The target was the bacterial integration host factor subunit alpha: MTLTKAELADILVDKVSNVTKNDAKEIVELFFEEIRSTLASGEEIKISGFGNFQLRDKPQRPGRNPKTGEEVPITARRVVTFHASQKLKSMVEHYYDKQR

The starting binder was a nanobody, numbered here sequentially along its chain: QVQLVESGGGLVRTGGSLRLSCAASGSVNIHSIFKWYRQAPGLQREWIATIFYGGLIIYASSVEGRFTGSRENEETVYLYLNNLEPEDTAVYYCEVLLPREGKSYWGQGTQVTVSS

Modelled complex:
Amino acid sequence: MTLTKAELADILVDKVSNVTKNDAKEIVELFFEEIRSTLASGEEIKISGFGNFQLRDKPQRPGRNPKTGEEVPITARRVVTFHASQKLKSMVEHYYDKQR
Amino acid sequence: QVQLVESGGGLVRTGGSLRLSCAASGSVNIHSIFKWYRQAPGLQREWIATIFYGGLIIYASSVEGRFTGSRENEETVYLYLNNLEPEDTAVYYCEVLLPREGKSYWGQGTQVTVSS
Repeated sequence: MTLTKAELADILVDKVSNVTKNDAKEIVELFFEEIRSTLASGEEIKISGFGNFQLRDKPQRPGRNPKTGEEVPITARRVVTFHASQKLKSMVEHYYDKQR
Repeated sequence: QVQLVESGGGLVRTGGSLRLSCAASGSVNIHSIFKWYRQAPGLQREWIATIFYGGLIIYASSVEGRFTGSRENEETVYLYLNNLEPEDTAVYYCEVLLPREGKSYWGQGTQVTVSS
């Protein structure tokens, strides 16, 4: 099963008192919108116990069309990478071990 | 209409700790998003943390591990400043964003001064 924003909203309703489903949906959307806008502004994000989102600027560099062999430059770009915290890595490994 | 009051700033030695608080009065609710910022003299305002209802918090990478946010209720958030250095000297600001109104409100700031 793949966790969705709708399912996160269900979890919030279950875990946080006095939160309706509609409130939970809005909170989830605002959370991810804040993450998107923060990263888009050039700020890196750390979420304690979860991981961090880092920004890396990749310069233009040589590339090649695989069909023709002709040089086609790879354009400069900014990418987002995610690095799991040690807590997250340990939890994932525990679940894997438990399932064996 | 919302008014915000930051408090808890002051003078502290290097390595010290402070707890800042931000109290909102007026129409805030569970949709309200609190943010902490700081601004040192001559520098641009720096985002520190965003605090959602229920204790969901995101931090700027520059302060993660030393600063911890929390939310007591719909109206009050804290920022715990640990292992302070002279570079942390700034006015610390609280903002509350009201998404349904499309507006945000700011407090007056609280001065934090870290001496060597």

Every structure and effect on binding described here came from computation, and none was measured.

## Trial 1: Position 99

Changing the binder's proline 99 to lysine improved predicted binding, and the replacement was kept. The starting design had no reliable placement on the target, whereas Lys99, in CDR3, lay against target Leu30 and formed salt bridges with Glu33 and Glu34. The gain may have come from these contacts or from freeing the loop of proline's backbone constraint.

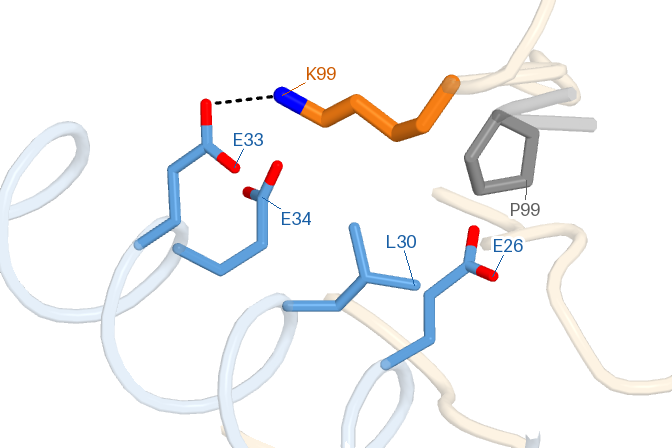
Proline 99 (old side chain, gray) to lysine (new, orange), with target Glu26, Leu30, Glu33 and Glu34 (blue). Throughout, dashed lines are the polar contacts of just the one model drawn; the description keeps to bonds found in a majority of the models.

## Trial 2: Positions 52 and 97

Phenylalanine 52 to leucine, with leucine 97 to aspartate, was expected to enhance affinity greatly, and both were carried forward. In CDR2, Leu52 kept the ring's contacts with target Leu30 and Phe31 but left Glu34, which binder Ile58 now met. In CDR3, Leu97 had only grazed target Glu34, and Asp97 made no lasting contact. A smaller hydrophobe may have let CDR2 settle better, though neither replacement was tested alone.

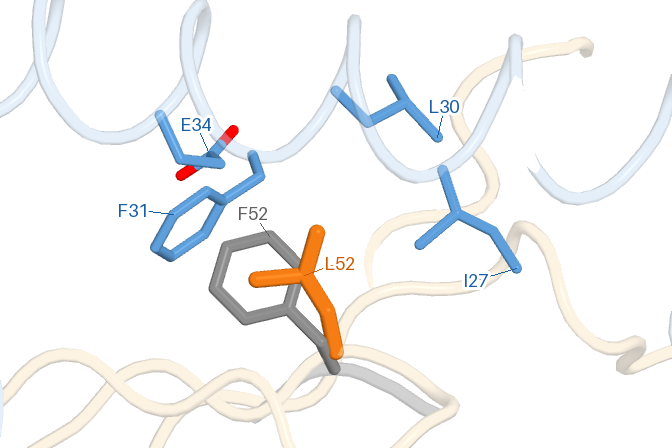
Phenylalanine 52 to leucine, with target Ile27, Leu30, Phe31 and Glu34.

## Trial 3: Positions 54 and 56

With glycine 54 changed to threonine and leucine 56 to tryptophan, the modelled interaction became much weaker. Both CDR2 residues gained contacts: Thr54 met target Leu12 and Ile27, and Trp56 added Leu12 to Phe31. However, binder Tyr53 lost target Val19 and Ile27, and binder His31 no longer rested on Asp23. The extra bulk probably displaced its neighbours.

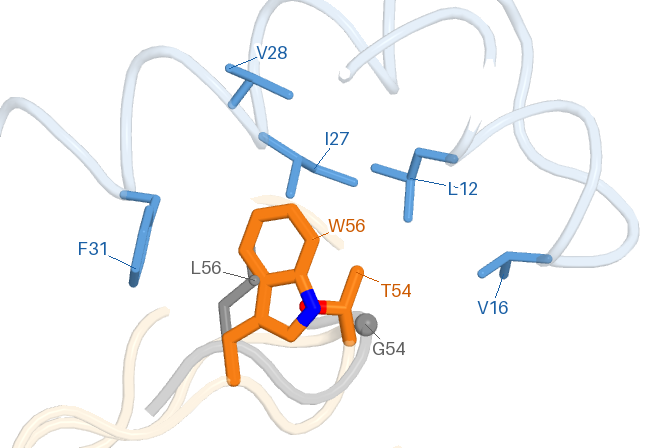
Glycine 54 to threonine and leucine 56 to tryptophan, with target Leu12, Ile27 and Phe31.

## Trial 4: Positions 30 and 31

Isoleucine 30 to valine and histidine 31 to leucine were together expected to help, and joined the best design so far. In CDR1, Val30 retained target Asp23 and also reached Ile27. Leu31 gave up histidine's hydrogen bonds to target Asp23 and Glu26, lying along Glu26 and Leu30. Nonpolar contact with this helix apparently outweighed polar bonds that had to compete with water.

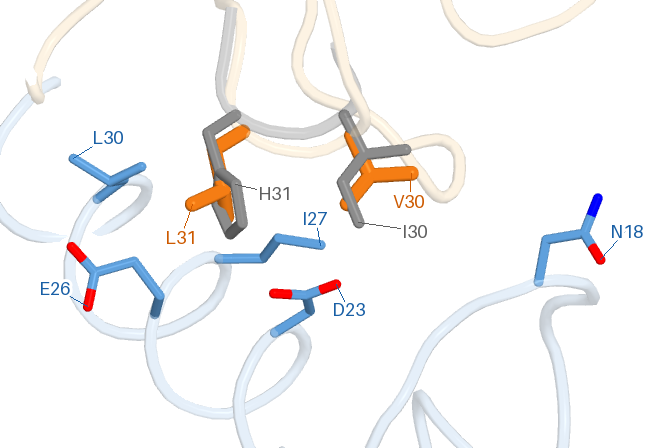
Isoleucine 30 to valine and histidine 31 to leucine, with target Asp23, Glu26, Ile27 and Leu30.

## Trial 5: Positions 33 and 50

Changing isoleucine 33 to asparagine and threonine 50 to leucine sharply reduced predicted binding. Ile33 had covered target Leu30 and Glu34, and Thr50 had adjoined Glu34, but the variant could not be placed reliably. A polar amide beside Leu30, crowding near Glu34, or both could have been responsible.

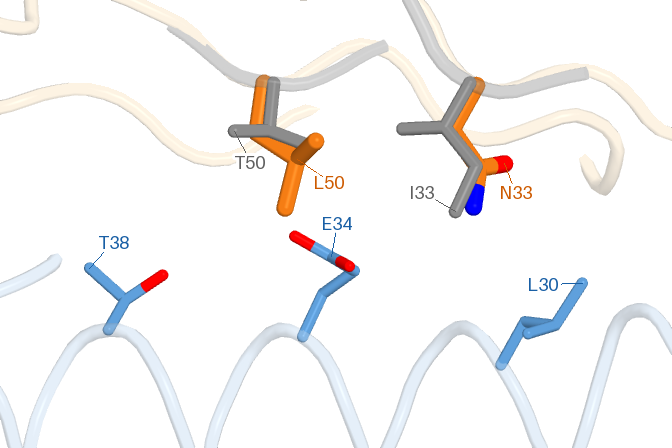
Isoleucine 33 to asparagine and threonine 50 to leucine, overlaid on the earlier pose, with target Leu30, Glu34 and Thr38.

## Trial 6: Position 30

Valine 30 to glutamine was expected to hurt badly. Valine had fitted against target Asp23 and Ile27, whereas glutamine left no dependable model of the complex. Since isoleucine had also been accommodated, the site seemed to prefer a branched hydrophobe to a long polar chain.

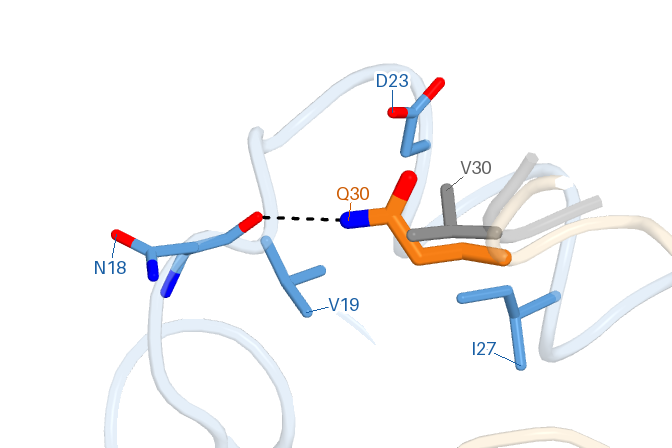
Valine 30 to glutamine, with target Asn18, Val19, Asp23 and Ile27.

## Trial 7: Positions 52 and 54

Leucine 52 to glutamate, with glycine 54 to leucine, greatly weakened the modelled interaction and left the binder's placement uncertain. Leu52 had rested on target Leu30 and Phe31, where burying a carboxylate would probably be costly. Leucine may also have crowded the spot where Gly54 had skimmed target Leu12 and Val16.

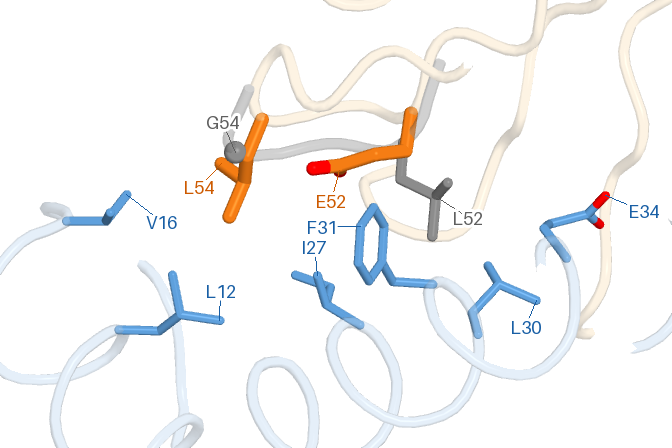
Leucine 52 to glutamate and glycine 54 to leucine, with target Leu12, Val16, Leu30 and Phe31.

## Trial 8: Position 59

Tyrosine 59 to tryptophan left predicted binding essentially unchanged, and tyrosine stayed. Both residues formed a backbone hydrogen bond with the backbone of target Lys46, and tryptophan also leaned against that residue. The main chain seemed to matter more here than the size of the ring.

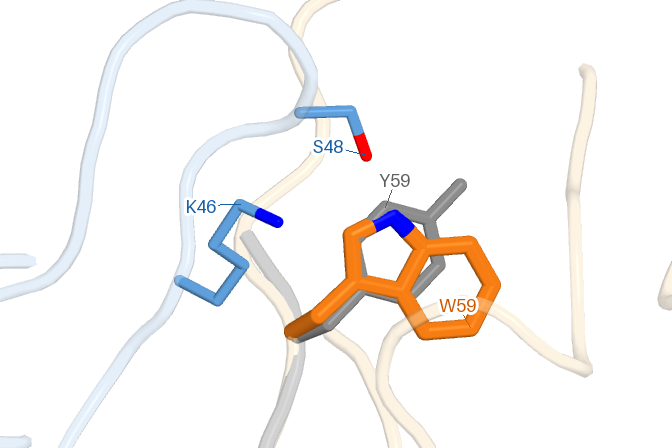
Tyrosine 59 to tryptophan, with target Lys46 and Ser48.

## Trial 9: Positions 56 and 100

Leucine 56 to isoleucine and arginine 100 to lysine were jointly expected to reduce affinity. Ile56 still touched target Phe31, and Lys100 preserved the salt bridge to Glu26. Elsewhere, binder Ser61 gained a backbone hydrogen bond with target Glu44, but binder Val30 and Ile58 lost Ile27 and Ile35, respectively. Even conservative replacements may thus have loosened hydrophobic packing at a distance.

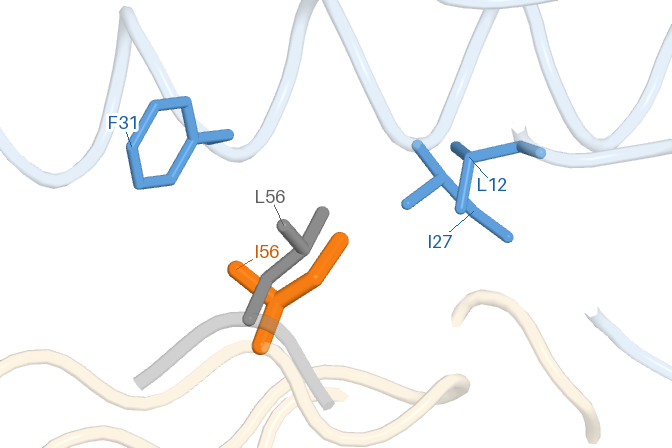
Leucine 56 to isoleucine, with target Leu12, Ile27 and Phe31.

## Trial 10: Positions 57 and 59

After isoleucine 57 was changed to phenylalanine and tyrosine 59 to arginine, the modelled interaction got weaker. Phe57 lost isoleucine's glancing contacts with target Phe31, Lys46 and Ile47, while Arg59 kept the backbone bond to Lys46. Positive charge near that lysine may have been unfavorable, but the contacts gave no clear explanation.

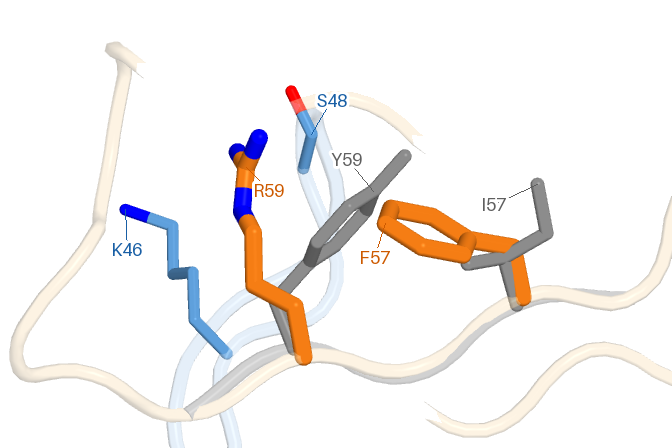
Isoleucine 57 to phenylalanine and tyrosine 59 to arginine, with target Lys46 and Ser48.

## Trial 11: Positions 52 and 59

Leucine 52 to serine, with tyrosine 59 to leucine, reduced predicted binding severely. No trustworthy arrangement of the complex emerged. Serine was probably too small and polar to cover target Leu30 and Phe31. Leu59 could in principle still bond to the backbone of target Lys46, but its share of the loss was unknown.

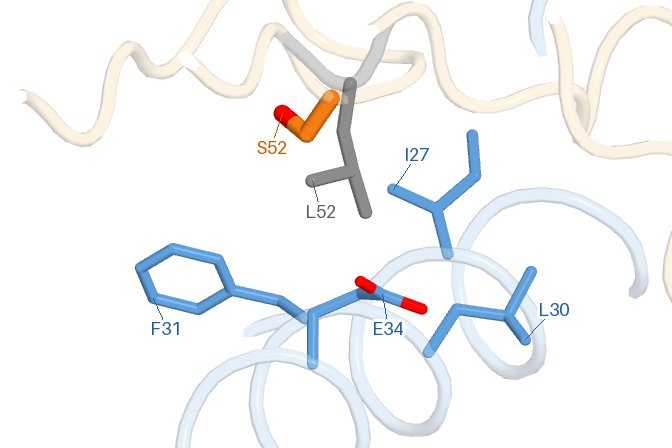
Leucine 52 to serine, overlaid on the earlier pose, with target Leu30 and Phe31.

## Trial 12: Positions 53 and 54

Tyrosine 53 to phenylalanine and glycine 54 to valine were expected to hurt considerably. Phe53 kept target Val16, Val19 and Ile27, and Val54 pressed on Val16. Binder Arg100 gained a salt bridge to target Asp23, but binder Val30 lost Asp23 and Ile27, and binder Ile58 lost Ile35. A side chain at 54 may have shifted the binder, although the missing hydroxyl could also have mattered.

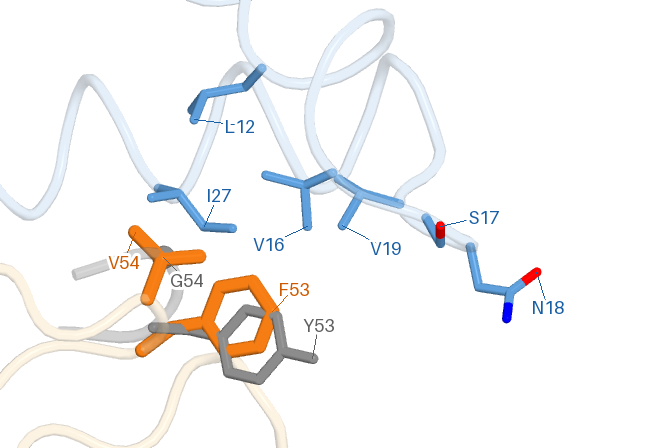
Tyrosine 53 to phenylalanine and glycine 54 to valine, with target Val16, Val19 and Ile27.

## Trial 13: Positions 58 and 59

Isoleucine 58 to valine, with tyrosine 59 to phenylalanine, made the modelled interaction far weaker. Ile58 had spanned the target's helical Phe31 and Ile35 and its strand residues Ile45 and Ile47; valine reached only Phe31 and Ile47. Phe59 preserved the backbone bond to target Lys46, so an underfilled hydrophobic site at 58 was the likelier cause.

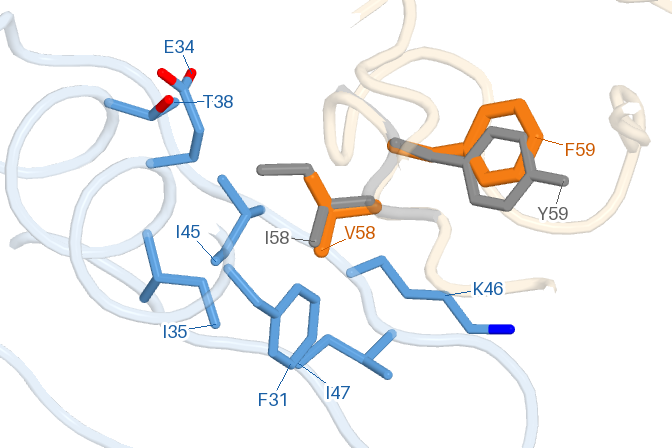
Isoleucine 58 to valine and tyrosine 59 to phenylalanine, with target Phe31, Ile35, Ile45, Lys46 and Ile47.

## Trial 14: Positions 52 and 100

Leucine 52 to asparagine and arginine 100 to glutamate were expected to reduce affinity greatly. The binder no longer had a well-defined position. Asparagine offered an amide to target Leu30 and Phe31, while glutamate replaced the salt-bridge partner of target Glu26 with a like charge. Either mismatch might have sufficed.

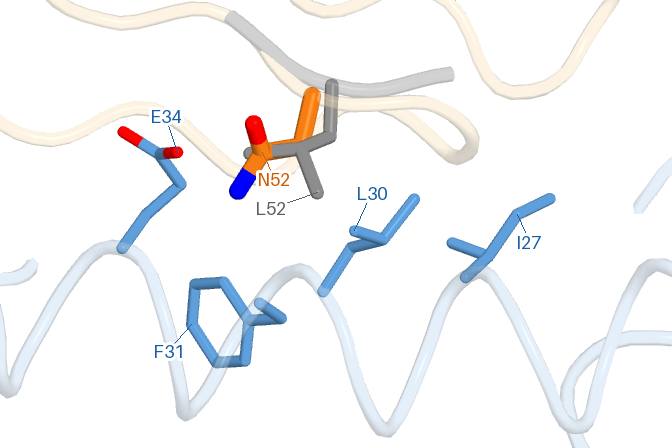
Leucine 52 to asparagine, overlaid on the earlier pose, with target Leu30 and Phe31.

## Trial 15: Position 33

With isoleucine 33 changed to valine, predicted binding stayed about the same, and isoleucine was retained. Val33 kept target Glu34 but lost Leu30, while binder Asp97 no longer sat near the like-charged Glu34. Lost packing and relieved repulsion may have cancelled out.

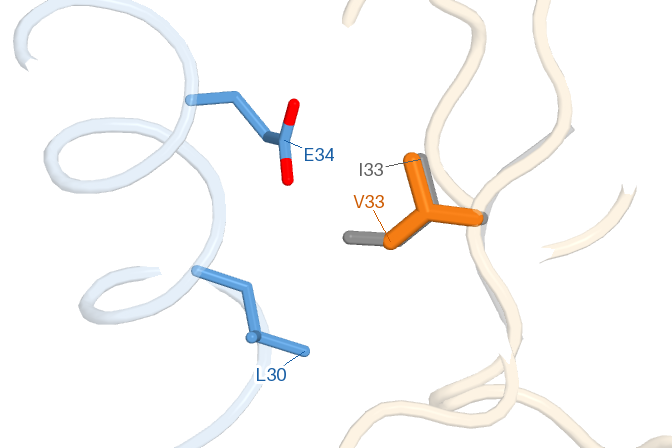
Isoleucine 33 to valine, with target Leu30 and Glu34.

## Trial 16: Positions 33 and 99

Isoleucine 33 to valine, now with lysine 99 to tyrosine, was expected neither to help nor to hurt, and was not adopted. Val33 again touched only target Glu34, and binder Val30 lost Ile27. Tyr99 stayed against target Leu30 without lysine's salt bridge to Glu34, suggesting that the charge at 99 was dispensable.

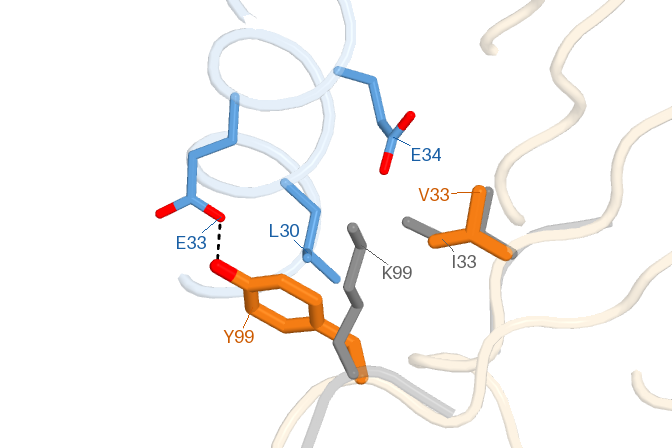
Isoleucine 33 to valine and lysine 99 to tyrosine, with target Leu30, Glu33 and Glu34.

## Trial 17: Positions 56 and 58

Changing leucine 56 to glutamate and isoleucine 58 to tyrosine steeply reduced predicted binding, leaving no credible placement. Both original residues had lain against target Phe31. Glutamate presumably suited that nonpolar surface poorly, and tyrosine may have been too large for the space between the target's helix and strand.

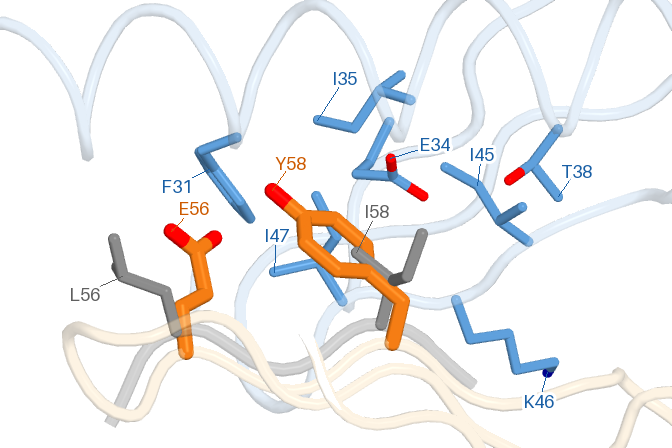
Leucine 56 to glutamate and isoleucine 58 to tyrosine, overlaid on the earlier pose, with target Phe31, Ile35, Ile45 and Ile47.

## Trial 18: Position 54

Glycine 54 to methionine weakened the modelled interaction. Where glycine had merely brushed target Leu12 and Val16, methionine engaged both, along with Val19 and Ile27, but binder Tyr53 lost Val16. This lone replacement suggested that a side chain at 54 competed with Tyr53 for the same surface.

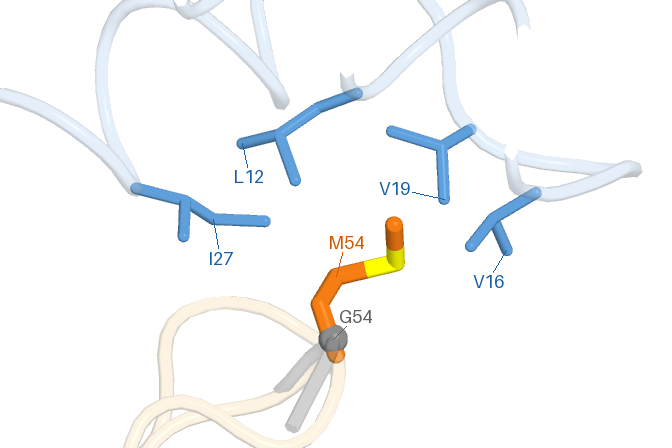
Glycine 54 to methionine, with target Leu12, Val16, Val19 and Ile27.

## Trial 19: Positions 50 and 53

Threonine 50 to valine, with tyrosine 53 to tryptophan, was expected to hurt severely. The complex could not be modelled with confidence. Valine removed a hydroxyl beside target Glu34, and tryptophan may have overfilled tyrosine's site on target Val16, Val19 and Ile27; their effects could not be separated.

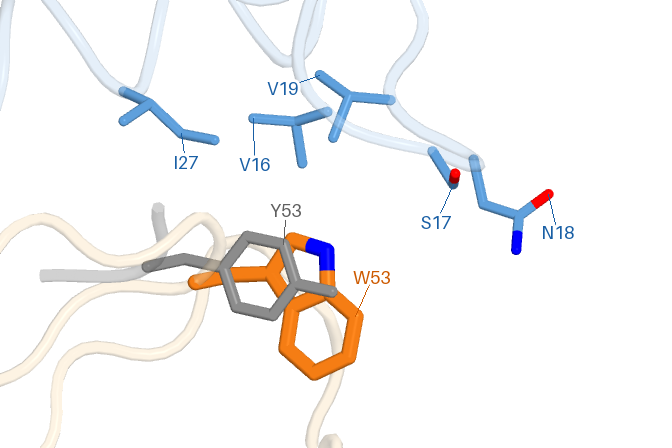
Tyrosine 53 to tryptophan, with target Val16, Val19 and Ile27.

## The resulting design

The best design overall came from trial 4, with predicted binding far better than at the start. It carried Val30, Leu31, Leu52, Asp97 and Lys99: QVQLVESGGGLVRTGGSLRLSCAASGSVNVLSIFKWYRQAPGLQREWIATILYGGLIIYASSVEGRFTGSRENEETVYLYLNNLEPEDTAVYYCEVDLKREGKSYWGQGTQVTVSS

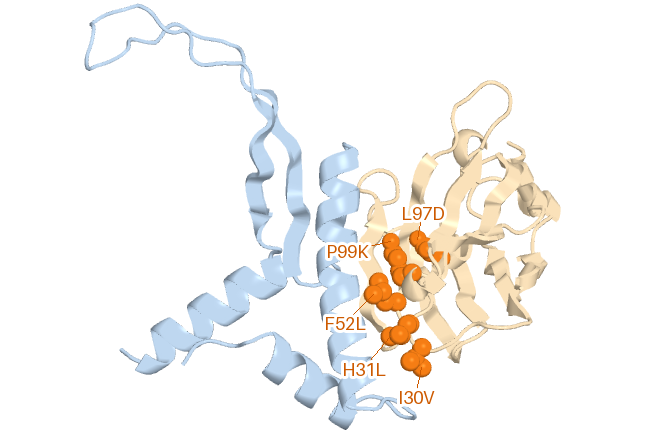
The final complex, with the target pale blue, the binder pale orange and side chains that differ from the start as orange spheres.

The predictions favored a closely fitted hydrophobic face centred on CDR2. Binder Leu52 and Leu56 covered target Phe31, Tyr53 lay on target Val16, Val19 and Ile27, and Ile58 bridged the target's helix and strand. In CDR1, aliphatic residues at 30, 31 and 33 extended this face along the helix, with either isoleucine or valine serving at 33.

Around it, binder Lys35 and Lys99 paired with target Glu34, binder Arg100 with Glu26, and framework Glu64 with Lys46, while framework Trp47 rested on target Thr38, Glu43 and Ile45. Binder position 99 also accepted tyrosine, and position 59, bonded through its backbone, accepted tryptophan.

The predictions disfavored a side chain at binder position 54 and glutamine at 30. On the less direct evidence of paired replacements, they also disfavored polar residues at 33, 52 and 56, and a smaller or larger residue at 58. Added contacts brought no predicted gain when they came at the expense of the existing hydrophobic fit.